Side-chain replacements in a nanobody against L-rhamnose mutarotase

Target, L-rhamnose mutarotase from Actinomycetes: MRIALHTRVRADRVDAYEQAHREVPAELTRAIRAAGCTSWTIWRSGTELFHLLECEDYASLLAALEKLPVNMAWQARMAELLDVVHDYSDEGADAGLPVVWQL

Starting nanobody, numbered sequentially along its chain: QVQLVESGGGSVQPGGSLRLSCVVSGYISNIKFYGWFRQVPGKGLEWVSGIDRSDGSTYYADSVKGRFTISQDNAKNTVYLQMNSLKPEDTAMYYCAAWRRFLLGGPTKYYWGKGTQVTVSS

The two are predicted to dock like this:
């Protein structure tokens, strides 16, 4: 399944965000793949970030990562860099951006 | 919309104990986890411990396992960190945090306290 996300980096943290992603912990990358994520790409335009993920089951992916210590540390690091623009967490609702059109 | 207030920090000798408290208030209906983080000046933020509000499961960084215990009192909306066998390397500013269910890519909103200092020295 494909999941699209929109996030925003703080205006003074763009370089820090990009540097952090040159150093993504290998343990985290392995866990993401083991949980069924086959692709994850992040694009940046100014402070706007666009994600496309391909995974077997998004709810299972989230459940596998949310209690993992390396991911807890990573998410705290990201929280210092990002602005909050969407509340993807409410009620386990559709966590991605709605599809408008698909070829 | 969520506020966190830490207390219980202070100075202690190596081998000593401290208990941190964090009172959580505001709109907590979608908060999944409470936890503790710490920061040493000149270093990055380090996750210490977490607790799942719904099932009480507890999680610890390897550096504190067996020495620290996280707990919660849901009647008082309070989370605790019991810190035993303290070492000089445990010296840091300790932050209480609350966060929603994790979403990949980091849009998860964290709420933070202002921190409480823990100093372990002879």

Every structure and outcome here is computed rather than measured, with each effect inferred by comparing predicted complexes.

Variant 1. Y59R changes CDR2 of the starting nanobody, the first parent, which has no reliable pose from which to read contacts. The predicted direction for binding is downward. The variant also lacks a dependable pose, so contacts cannot explain the decline, and the parent stays.

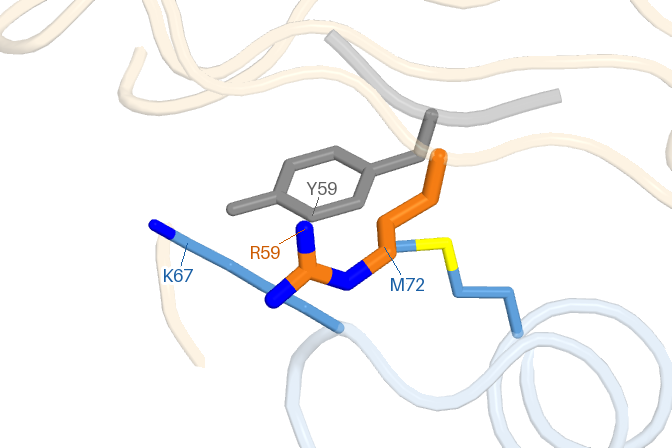
Y59R near target K67 and M72, with the old side chain gray, the new one orange and target residues blue. Only one of the repeated predictions is pictured each time, with dashes for its possible hydrogen bonds; only those that persist from model to model count as bonds in the text.

Variant 2. F33Y in CDR1 comes with G105I in CDR3, and neither old residue has assignable contacts. Binding is predicted to persist about unchanged. The added hydroxyl and branched side chain leave the pose unresolved, and neither replacement is kept.

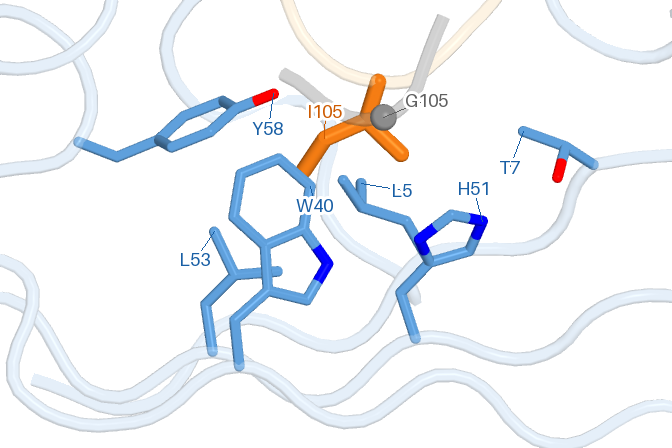
G105I with target L5, T7, W40, H51, L53 and Y58.

Variant 3. Y59W in CDR2 and K109Y in CDR3 replace residues whose contacts are likewise unknown. In a word, the prediction is better. A defined pose appears, in which binder W59 lies against target K67 and M72 and hydrogen-bonds to the K67 backbone, while binder Y109 meets target Y88. The aromatic rings plausibly supply surfaces that settle the nanobody in place, though this pair cannot apportion the credit. Both enter the parent.

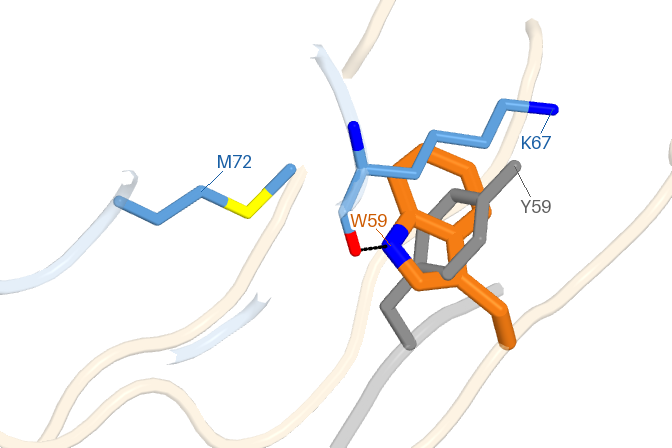
Y59W beside target K67 and M72.

Variant 4. N30R and F33K alter CDR1, where N30 grazes target S89 and D90 and F33 rests against target E66 and K67. Together they are predicted to impair binding severely. The pose becomes uncertain again. Losing the ring that covers those long target side chains may be responsible, but so may the added positive charge. The parent stays.

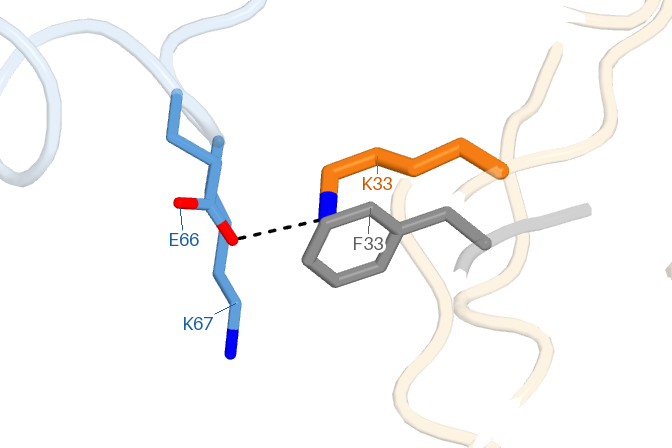
F33K beside target E66 and K67.

Variant 5. W59Y restores tyrosine where tryptophan touches target K67 and M72 and bonds to the K67 backbone. Predicted binding moves downward. Tyrosine keeps both neighbors but loses the hydrogen bond, while CDR3 contacts rearrange and binder D55 gains a salt bridge to target K67. The indole's larger face and NH donor probably suit this spot better, and W59 is retained.

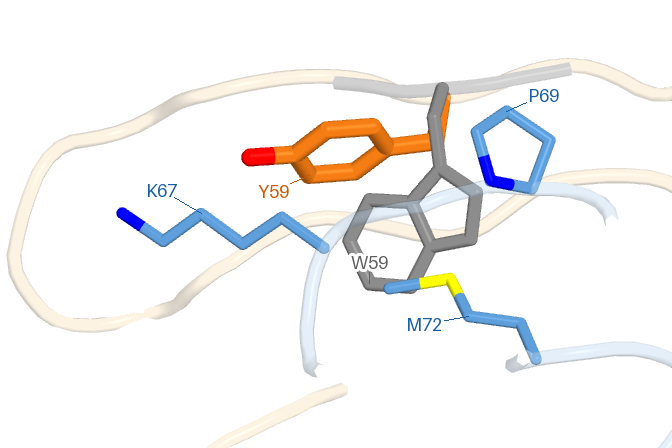
W59Y with target K67, P69 and M72, the old binder overlaid on the new pose.

Variant 6. L104N replaces a CDR3 leucine lying among target W40, L53 and Y58. Binding is expected to remain about the same. The pose shifts, with N104 touching target D94 and bonding to its backbone, and binder Q39 bonding to target E80. These polar gains may offset contacts lost here and at binder F102 and L103. The replacement is not kept.

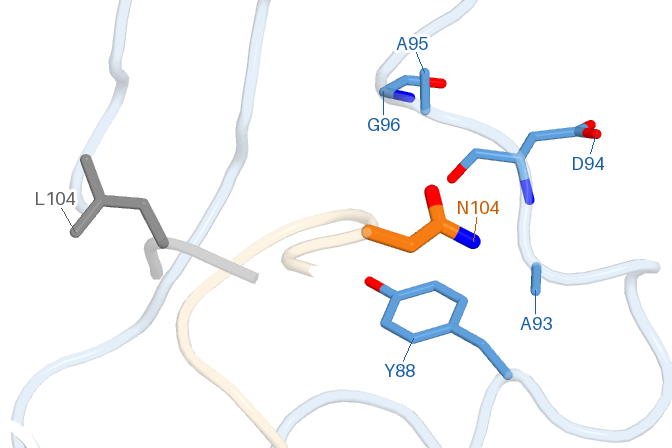
L104N with target Y88, A93 and D94, the old binder overlaid on the new pose.

Variant 7. N30F and R101I replace residues in light contact with the target, N30 with S89 and D90, and CDR3 residue R101 with E66. The one-word prediction is worse. No trustworthy pose remains to explain why. Two hydrophobic side chains may be poor partners for these polar and acidic residues, but their effects are not separated. Both are dropped.

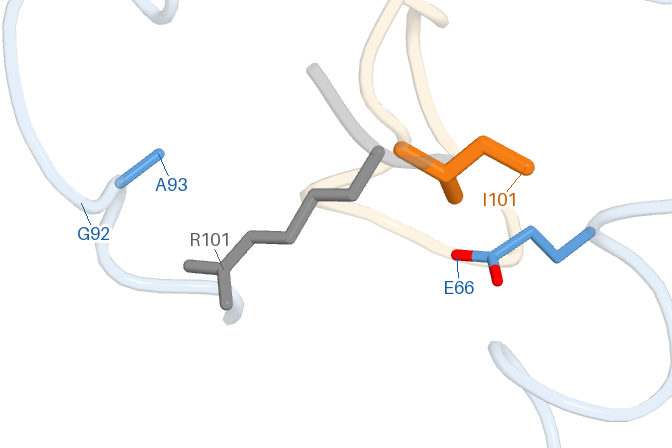
R101I with target E66, G92 and A93, the variant overlaid on the earlier pose.

Variant 8. L104F and P107L change CDR3, where L104 contacts target W40, L53 and Y58 and P107 contacts target L82. In this binder they have little predicted effect on binding. F104 reaches target L28, I32 and W40, L107 meets target T7, and binder R100 bonds to the backbone of target D90. One set of largely nonpolar contacts seems to be traded for a comparable one. The parent stays.

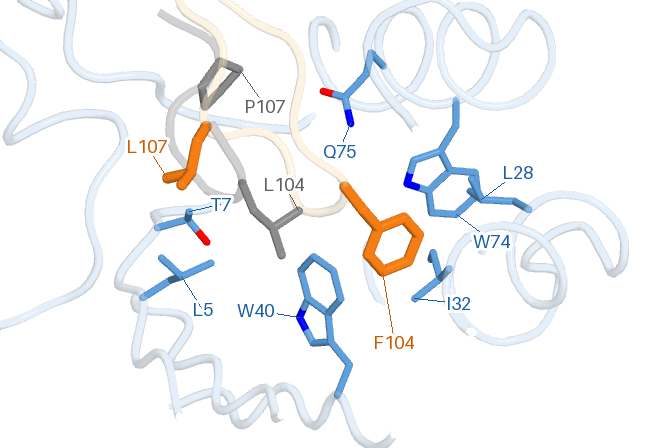
L104F and P107L with target T7, L28, I32 and W40, the old binder overlaid on the new pose.

Variant 9. R100M and P107W replace a CDR3 arginine bonded to the backbone of target Y88 and the proline beside target L82. Predicted binding moves in neither direction. M100 finds no consistent partner, W107 rests on target T7, and binder L104 loses target W40. The arginine's hydrogen bond appears dispensable, unless the tryptophan compensates. Neither replacement is kept.

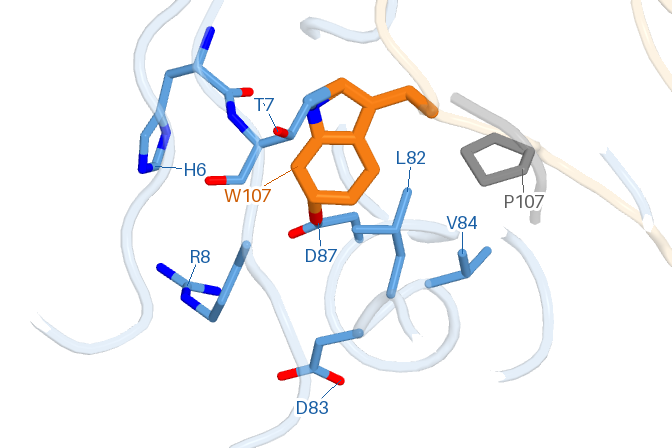
P107W with target T7, L82 and their neighbors.

Variant 10. S29D changes a CDR1 serine with no lasting target contact, and L104P changes the leucine against target W40, L53 and Y58. Binding is predicted to improve greatly. D29 also has no regular partner, while P104 sits against target W40, Y58 and L62. The contacts alone hardly explain so large a gain. Proline restricts the backbone and may hold CDR3 in a shape that fits this hydrophobic pocket. Both replacements enter the parent.

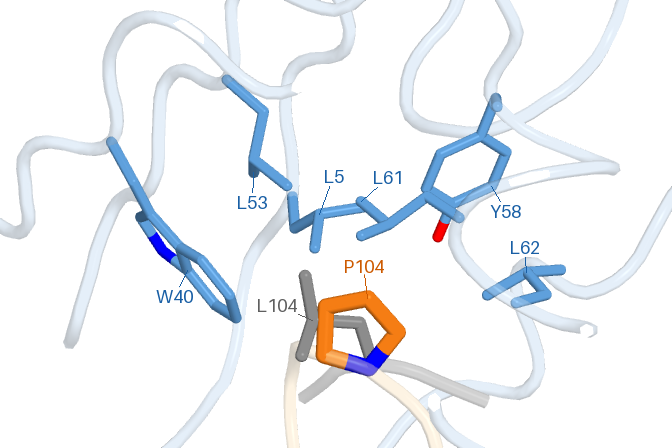
L104P with target W40, L53, Y58 and L62.

Variant 11. S57G replaces a CDR2 serine hydrogen-bonded to target K67, and F102L replaces a CDR3 ring lying against target M72 and Q75. Summed up in a word, the prediction is worse. G57 makes no stable contact, and L102 touches target E66 and Q75 but leaves M72. Either the missing hydrogen bond or the lost contact between ring and methionine could account for this. The parent stays.

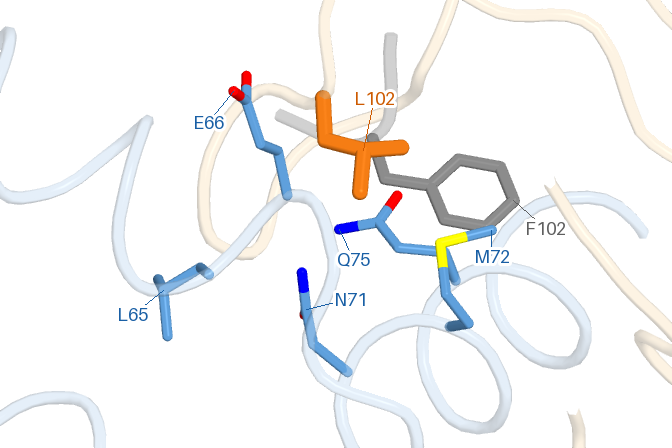
F102L with target E66, M72 and Q75.

Variant 12. Y110L replaces a CDR3 tyrosine resting against target A79. In this binder it is predicted to improve binding. Leucine only brushes A79, while binder R101 gains close contact with target E66. The smaller side chain may let the loop settle more favorably, which would make the benefit indirect. L110 joins the parent.

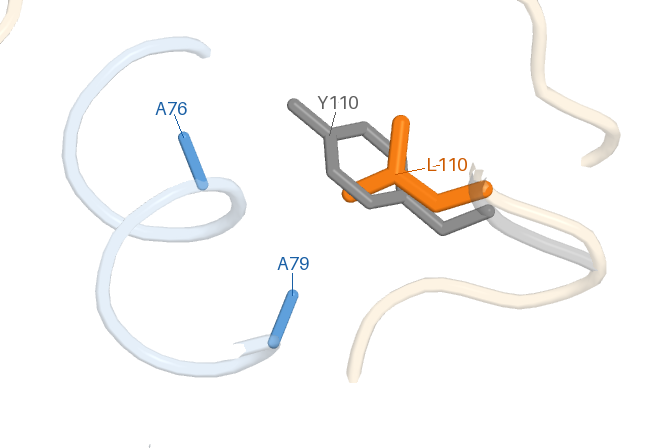
Y110L beside target A76 and A79.

Variant 13. P104I replaces the proline, which in this parent touches target W40, L62 and L65. The predicted direction for binding is steeply downward. Isoleucine contacts target L5, W40, Y58 and L62, and its backbone bonds to target D94, but binder R101 loses its packing and salt bridge with target E66. Filling the pocket apparently cannot substitute for the loop shape that proline favors. P104 stays.

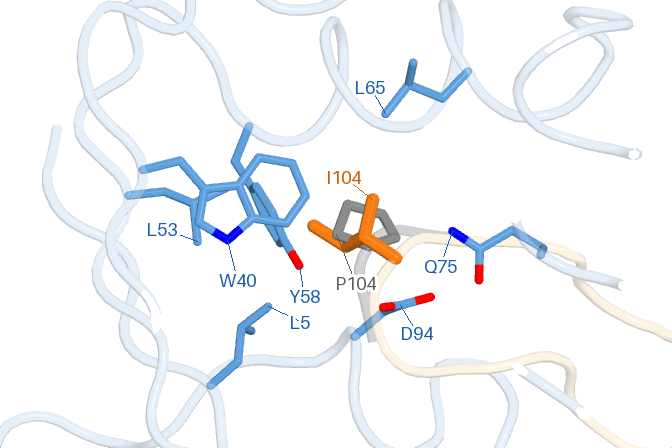
P104I with target L5, W40, Y58 and D94.

Variant 14. G106D adds a side chain at a CDR3 glycine that skims target Q75, L82 and D94. Binding is predicted to deteriorate sharply. Aspartate hydrogen-bonds to target T7 and H51 and touches L82, but the pose shifts. Binder Q39 and L45 engage target E80, while binder R101 and W112 lose their packing against target E66 and A76, respectively. Accommodating a charged group here probably costs more than the new bonds return. G106 stays.

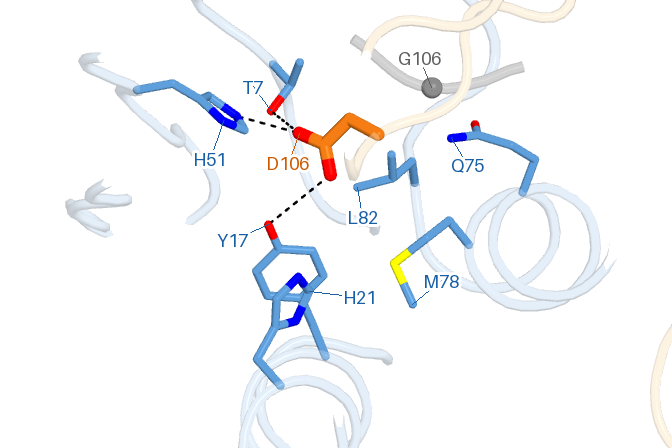
G106D with target T7, H51, Q75 and L82.

Variant 15. P104L returns leucine to the position where proline meets target W40, L62 and L65. Put briefly, the prediction is much worse. Leucine reaches target W40, Y58, L61 and L62, while binder R101 loses packing against target E66 and forms a salt bridge with target D94. Because binder D29 is still present, this reversal points to proline as the main source of the gain in variant 10, plausibly through loop geometry. The parent stays.

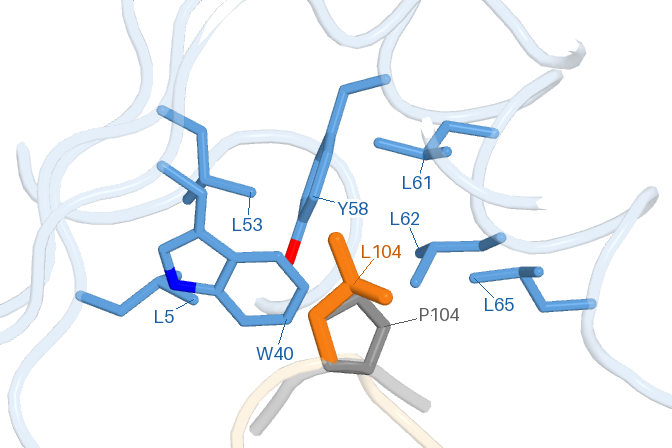
P104L with target W40, Y58, L61, L62 and L65.

Variant 16. R100N and R101S replace two arginines: R100 lightly touches target E66 and D90, and R101 lies along E66 in a salt bridge. In this binder the pair is predicted to impair binding. Neither shorter residue holds a target contact, although binder K32 picks up a salt bridge to target E66. Loss of R101 is the likelier cause, since variant 9 tolerates replacing R100, but neither is changed alone. Both replacements are dropped.

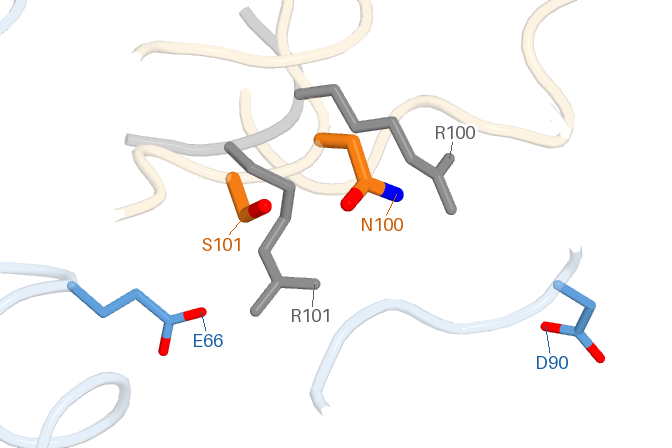
R100N and R101S with target E66 and D90.

The best design is variant 12, which carries S29D, Y59W, L104P, K109Y and Y110L. Its interface is modelled with confidence, and it is predicted to bind far better than the starting nanobody.

Final sequence: QVQLVESGGGSVQPGGSLRLSCVVSGYIDNIKFYGWFRQVPGKGLEWVSGIDRSDGSTWYADSVKGRFTISQDNAKNTVYLQMNSLKPEDTAMYYCAAWRRFLPGGPTYLYWGKGTQVTVSS

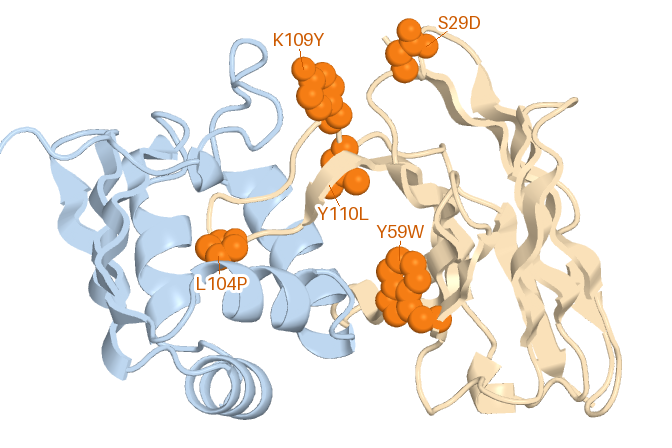
The whole final complex, with the target pale blue, the binder pale orange and side chains that differ from the start as orange spheres.

Against this target, the predictions favor a CDR3 with the right shape over one that simply adds contacts. The clearest preferences are proline at binder position 104, against target W40, L62 and L65, and glycine over aspartate at 106. Around them, binder F102 covers target M72 and Q75, and binder L103 meets target L62, E66 and D94. The backbone at binder positions 102, 103 and 105 bonds to target N71, Q75 and D94, respectively.

Along the target stretch from E66 to M72, the predictions favor tryptophan at binder position 59. They also support arginine at 101, an aromatic ring at 33 and a small hydrogen-bonding residue at 57, although that evidence, like that for F102, comes from paired replacements. Binder framework residue W47 contacts target P69 and M72, and F37 and W112 contact target A76, but none of the three is varied. Leucine is preferred to tyrosine at binder position 110, while 100 and 107 appear tolerant.

The changes to avoid, by these predictions, are leucine or isoleucine in place of P104, aspartate at 106, arginine or tyrosine at 59, positive charges at 30 and 33 together, and probably any replacement that removes the salt bridge between binder R101 and target E66.